Engineer: The target is a DUF3284 domain-containing protein from Bacillota, or possibly one domain of it.

Target sequence: MKVKVNVHVNAAAIYRILLKELQKDIKQQVKLAKRPAQLHQGYAYTQKLKFHDKEYRIPVTIEALQEAQYYKVKSQYPKYTQTISYRLQPLDENYTCIIYQEKLHDVHFGIRLLSFLKGHLYRMKIVQYLHHLEDEAKKQNEIHRNRKGE

Starting minibinder, 66 residues: EKLTREEIEERARRLGARAFVLPEDIAEALRRPRHILAMAEASGATPEPVELDDGRLVVLVTPPPQ

Structure prediction before any mutation:
């Protein structure tokens, strides 16, 4: 699945929000970590997912981390591997094209999963999320501007 | 198609399914369906997404036939 939206904020600000959300997830999953993770290509951690009183361990790896341009994460679920990537293309100083891409790999019995991921509802949630990133990035830019005006 | 909470509960009852109402938090609302689908596929269950009348996404998970 591929979703493309244009947003009225600079690419670096979107990239910072994406990394902030990744750091938040790492902190929740690695409970003893007291410092921000040193993020780099190849960094890996494990998500714990509970479903019907069972716990599943999902390895997560940063496959690409390109400042203000590209971010890709791999998650290894029990029956398939997922990759999610964000490509950020500046159209103007405060105008960015976000290209979201989600792929499933090694799917042997995922027909129902593919049907859902093609669904209009799921696509709409992705578009909403990309605009949420825009809103958070704008808020962060305003905070920085106001702190400098002290 | 949007369904009321009562309609979703009745459909879940007929199917023997569990209903998972996704959170209003936008980031979780995107991640949670992926997790539910992954776990349903691992267990052989059948997921069905439906929209609640307030716009939230609900996933019905029906266990496989015995």
């Amino acid at each position: 699945m591929k979703v493309k939206v244009n947003v009225h904020v600079n690419a670096a600000a979107i990239y910072r929000i994406l990394l902030k959300e990744l750091q938040k997830d790492i902190k929740q999953q690695v409970k003893l970590a007291k410092r921000p993770a040193q993020l780099h290509q190849g960094y890996a951690y494990t998500q714990k997912l509970k479903f019907h009183d069972k716990e599943y361990r999902i390895p997560v790896t940063i496959e690409a981390l390109q400042e203000a341009q590209y971010y890709k994460v791999k998650s290894q679920y029990p029956k398939y591997t997922q990759t999610i990537s964000y490509r950020l293309q500046p159209l103007d100083e405060n105008y960015t094209c976000i290209i979201y891409q989600e792929k499933l790999h090694d799917v042997h019995f995922g027909i129902r999963l593919l049907s859902f991921l093609k669904g209009h509802l799921y696509r709409m949630k992705i578009v909403q999320y990309l605009h949420h990133l825009e809103d958070e990035a704008k808020k962060q830019n305003e905070i920085h501007r106001n702190r400098k005006g002290e | 198609e949007k369904l009321t909470r009562e309609e979703i509960e009745e459909r879940a009852r007929r199917l023997g399914a569990r209903a998972f109402v996704l959170p209003e938090d936008i980031a979780e609302a995107l991640r949670r369906p992926r997790h539910i689908l992954a776990m349903a596929e691992a267990s052989g269950a059948t997921p069905e997404p439906v929209e609640l009348d307030d716009g939230r996404l609900v996933v019905l998970v029906t266990p496989p036939p015995q």

Where does the binder sit?

Analyst: Mainly through its second helix, it lies against an aromatic-rich surface that includes target F51, Y77, Y80, F116, Y122 and Y129. All structures and binding outcomes here are computed, and none has been measured. Each step mutates the binder and is compared with the running best.

Engineer: Would S43E hurt the binder's grip on the target?

Analyst: No, it is predicted to improve it, and is carried forward. On the second helix, serine only grazes target F51, and glutamate only grazes target Y56. Binder A38 and E41 gain contacts with target Y80, while binder R34 loses two polar links, so the contacts offer no simple explanation.

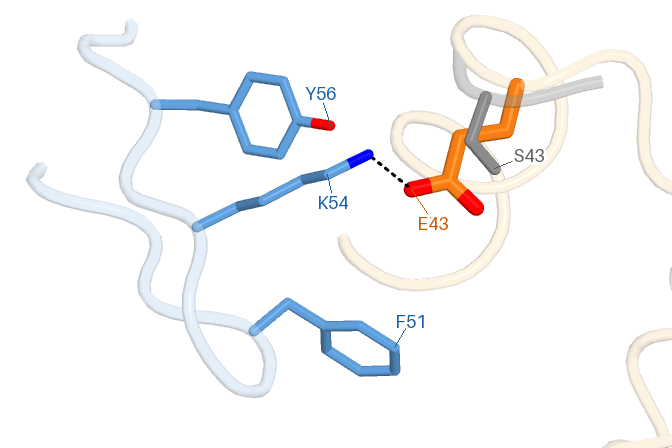
S43E, with the old side chain gray, the new one orange, and target F51, K54 and Y56 blue. Throughout, dashed lines are the polar contacts of just the one model drawn; the text goes by what most predictions agree on, which may be fewer bonds.

Engineer: Should I expect A38V to leave binding intact, or change it?

Analyst: Expect a large change for the worse. This helical alanine nestles against target Y77 and Y80, its backbone hydrogen-bonded to the latter. The variant cannot be placed reliably; valine, branching close to the backbone, may fit poorly here.

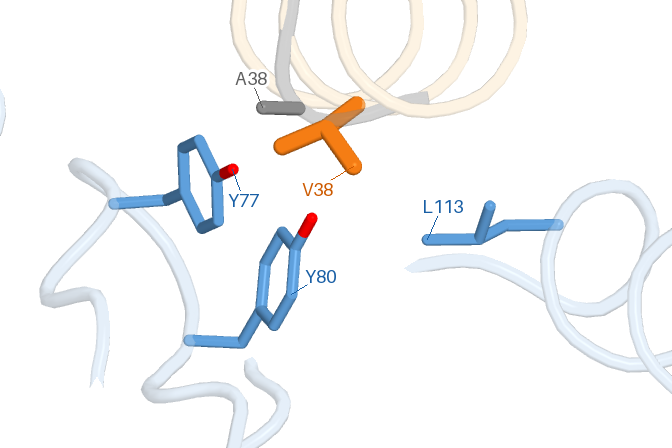
A38V beside target Y77, Y80 and L113.

Engineer: If we make E43V, do we lose affinity?

Analyst: Yes, predicted affinity falls sharply, and no dependable pose emerges. Glutamate's faint contact with target Y56 hardly explains that, though valine's lower helix propensity might contribute.

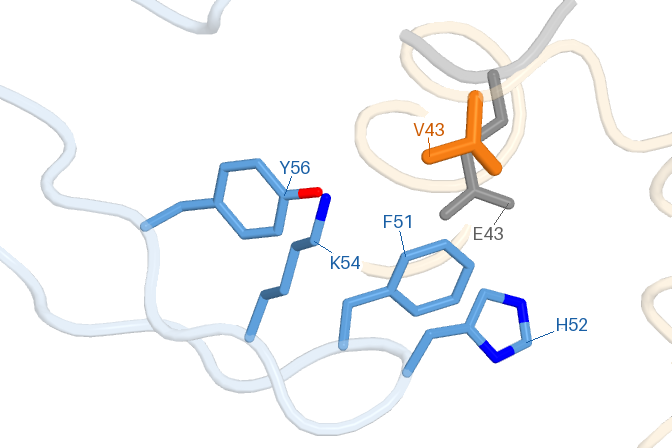
E43V near target F51, H52, K54 and Y56.

Engineer: Is it true that L37T would leave binding unaffected?

Analyst: No, predicted binding rises, giving a new running best. Leucine on the second helix touches target L113, F116 and L117, whereas threonine just brushes target Y80. Binder R34 regains its salt bridge to target E102, so perhaps the smaller residue lets the helix settle differently.

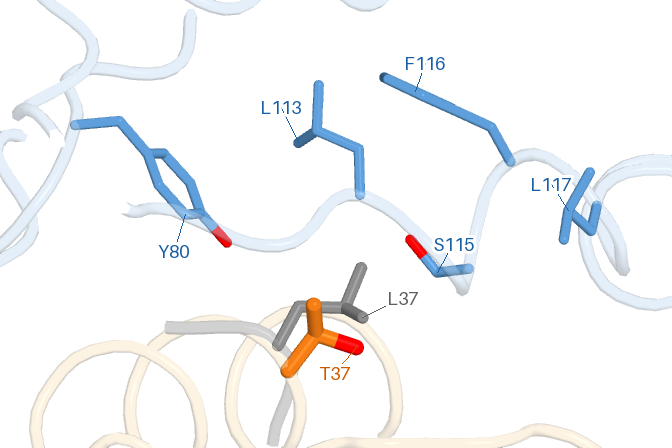
L37T with target Y80, L113, F116 and L117.

Engineer: Is M39F an improvement or a regression over the running best?

Analyst: Neither; it is predicted to perform on par, so methionine stays. From the same helix, methionine already meets target F51, Y56, Y77 and P78. The ring also reaches target L49 and I58, without evident benefit.

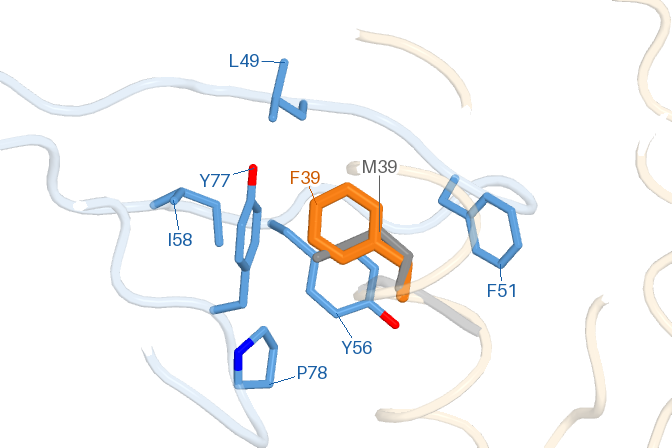
M39F among target L49, F51, Y56, I58, Y77 and P78.

Engineer: Would E41G hurt the binder's grip?

Analyst: Yes, modelled binding weakens greatly. Glutamate rests against target Y80, I111 and R112 and hydrogen-bonds to that arginine's backbone. With glycine the pose is uncertain; removing the side chain probably costs both packing and helix stability.

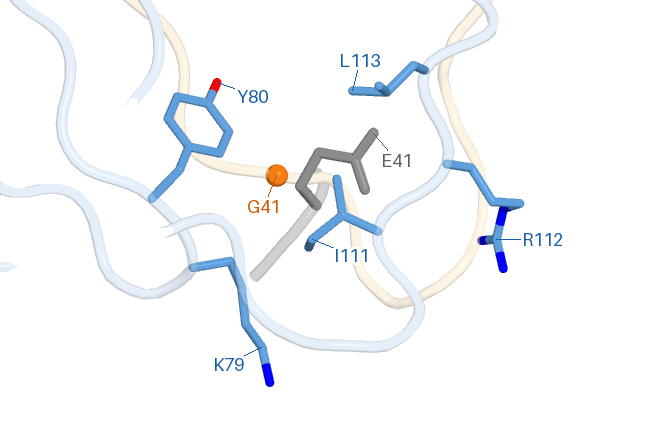
E41G laid onto the earlier design's pose, near target Y80, I111 and R112.

Engineer: Should I expect P33M with R34L to change binding?

Analyst: Yes, for the better in the prediction, and both are carried forward. On the second helix, methionine keeps proline's contact with target Y122 and adds target F116. Leucine retains only packing against target Y122, giving up arginine's polar bonds. This step alone cannot divide the credit.

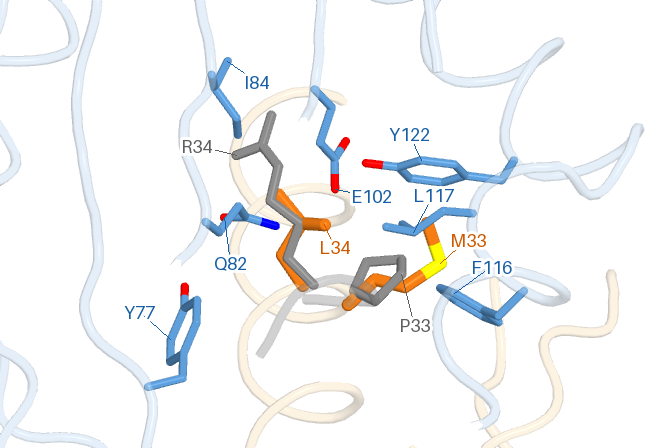
R34L and P33M with target I84, E102, F116 and Y122.

Engineer: If we make R18L, do we lose affinity?

Analyst: No, computed affinity holds, and the running best is unchanged. Either residue on the first strand leans against target H52, suggesting that the charge matters little.

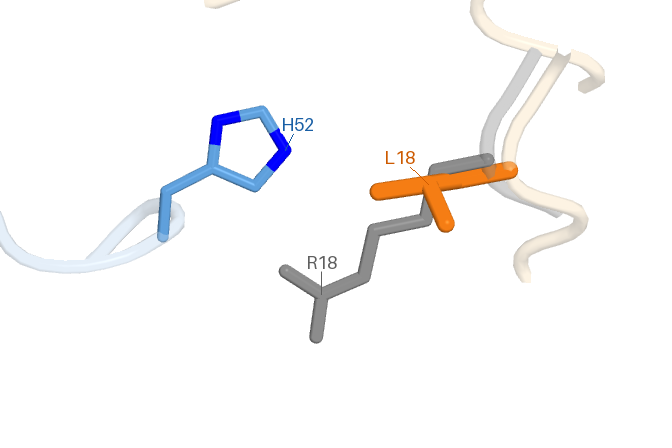
R18L beside target H52.

Engineer: Is it true that L57Q would leave binding unaffected?

Analyst: No, binding is expected to drop. Leucine on the third strand covers target L121 and K125, while glutamine keeps only the lysine. A polar amide is probably a poorer partner for the target's leucine.

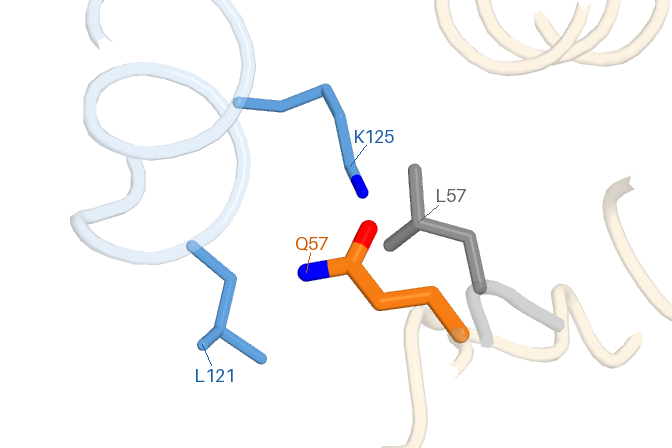
L57Q beside target L121 and K125.

Engineer: Is M33V with A40V an improvement or a regression?

Analyst: A large predicted regression, with no trustworthy pose. Beforehand, methionine spans target F116 and Y122, and alanine skims target F51. Two beta-branched residues may strain the helix, but neither can be blamed individually.

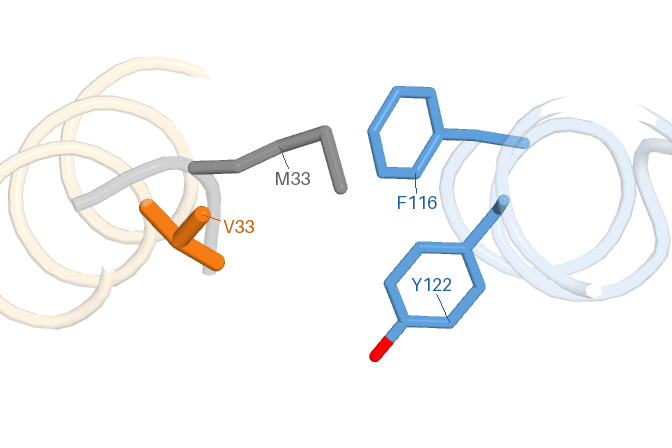
M33V laid onto the earlier design's pose, with target F116 and Y122.

Engineer: Would L34R hurt the binder's grip?

Analyst: No, predicted binding improves, and this becomes the running best. Where leucine only touches target Y122, arginine lies against target I84, hydrogen-bonds to target Y100 and Y122, and pairs with target E102. Its long chain and charged tip seem to suit that mixed pocket. With arginine restored, P33M is all that remains of the earlier pair, so that gain traces to methionine.

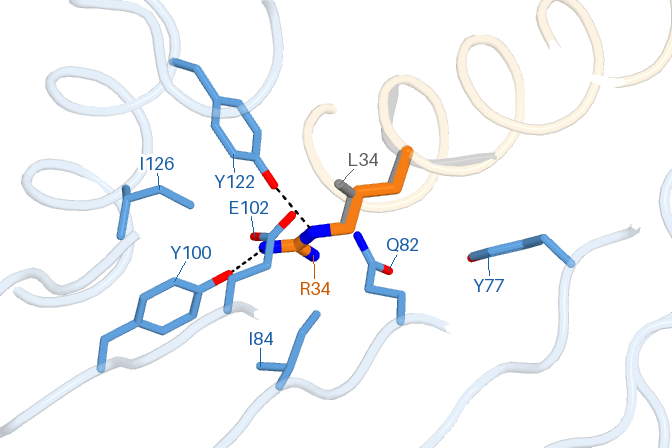
L34R among target I84, Y100, E102 and Y122.

Engineer: Should I expect D53E to leave binding intact?

Analyst: Yes, expect it intact. Neither acid makes a lasting target contact from this loop, and aspartate stays.

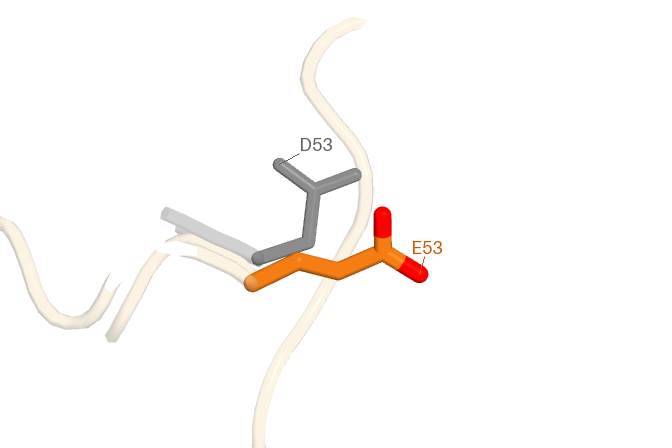
D53E, with no target residue close enough to draw.

Engineer: If we make R34I, do we lose affinity?

Analyst: Yes, predicted affinity falls steeply. Isoleucine touches target Y77 and Y122 but cannot replace arginine's hydrogen bonds or salt bridge. As with leucine, hydrophobic packing alone seems a poor substitute.

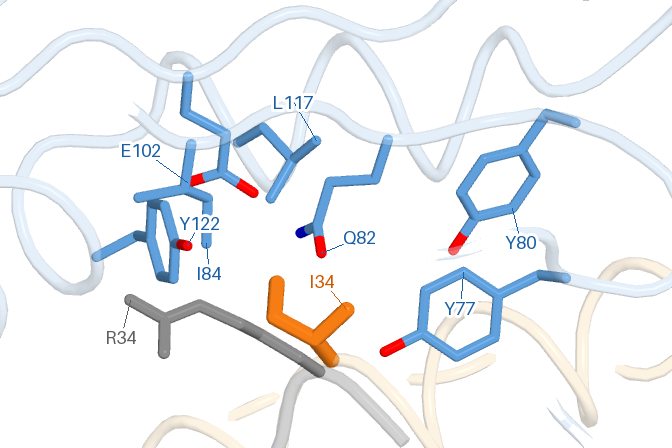
R34I among target Y77, I84, E102 and Y122.

Engineer: Is it true that A38L would leave binding unaffected?

Analyst: No, modelled binding drops. Leucine extends alanine's contact with target Y77 to target Y80, L104 and L117, yet binder R34 loses its bonds to target Y100 and E102. Taken with valine's result, this suggests that bulk here disturbs the surrounding fit.

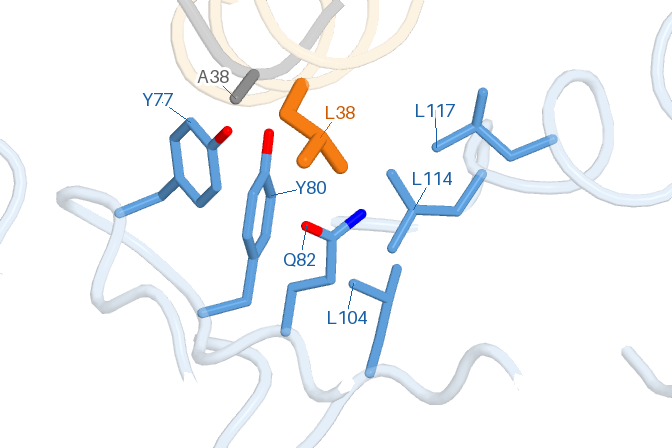
A38L among target Y77, Y80, L104 and L117.

Engineer: Is D25S with E41V an improvement or a regression?

Analyst: Neither; the prediction is on par, and the pair is not kept. In a loop, serine loses aspartate's glancing contact with target H132. Valine preserves glutamate's packing against target Y80 and I111 and adds target K79 and L113. Given glycine's result, binder position 41 may need packing more than charge, although the second mutation clouds that inference.

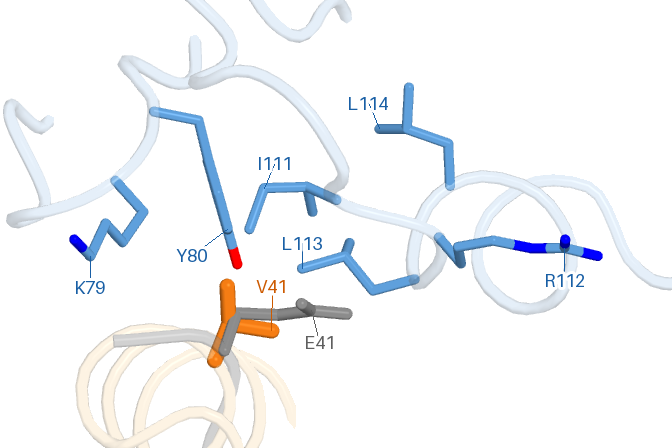
E41V with target K79, Y80, I111 and L113.

Engineer: Would A40Y with E51R hurt the binder's grip?

Analyst: Yes, it is predicted to weaken binding severely. Tyrosine engages target F51 and H52, where alanine hardly reaches, but binder E43 loses its contacts with both. On the second strand, arginine gives up glutamate's salt bridge to target K125 and brings a like charge. Crowding, repulsion or both could be responsible.

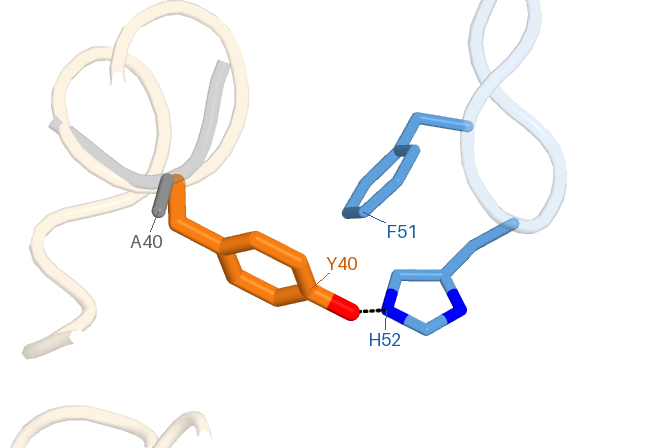
A40Y beside target F51 and H52.

Engineer: Should I expect E51Y to leave binding intact, or change it?

Analyst: Expect a change for the worse. Tyrosine still meets target L121, but the salt bridge to target K125 disappears, as does binder G55's backbone hydrogen bond to that lysine. An acid appears to suit this position better.

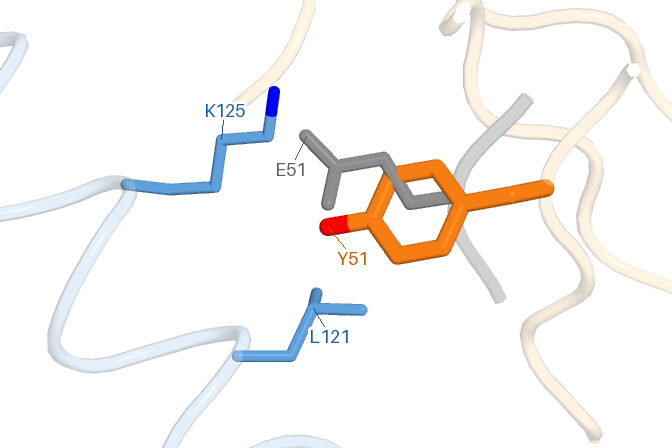
E51Y beside target L121 and K125.

Engineer: If we make A38G, do we lose affinity?

Analyst: No, predicted affinity is kept, though alanine stays. Glycine trades packing against target Y77 for a backbone hydrogen bond to target Y80, so smallness seems to be what counts. Binder R34 loses its salt bridge, suggesting that this bond alone is not decisive.

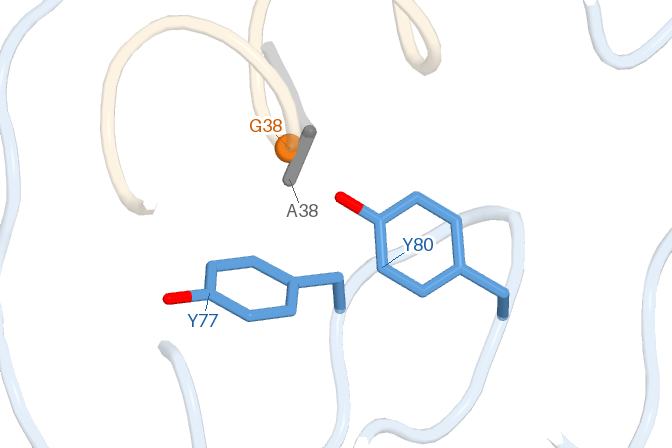
A38G beside target Y77 and Y80.

Engineer: Which design is best overall?

Analyst: The one carrying P33M, L37T and S43E. It is predicted to bind far better than the start, with a confidently modelled interface.

Its sequence: EKLTREEIEERARRLGARAFVLPEDIAEALRRMRHITAMAEAEGATPEPVELDDGRLVVLVTPPPQ

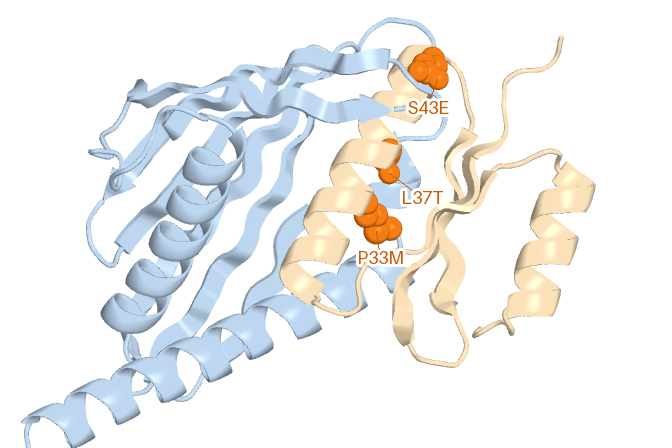
The final complex, with the target pale blue, the binder pale orange, and side chains that differ from the start as orange spheres.

Engineer: What does this target want from a binder?

Analyst: The predictions favor a helix that lays hydrophobic side chains on the target's aromatics: binder I26 and L30 on target Y129, binder M33 across target F116 and Y122, and methionine or phenylalanine at binder 39 by target F51 and Y56. They also favor particular polar partners: binder R34 toward target Y100, E102 and Y122, and binder E43, which in the final model hydrogen-bonds to target H52 and Y56. On the strands, binder E51 and L57 supply an acid and a hydrophobe for target K125 and L121.

Within the binder, they favor alanine or glycine at 38, threonine over leucine at 37, and a side chain able to pack at 41. They argue against bulk at 38, glycine at 41, valine at 43, leucine or isoleucine at 34, glutamine at 57 and losing the acid at 51. Larger residues at 40 are suspect too, though they appear only alongside other mutations.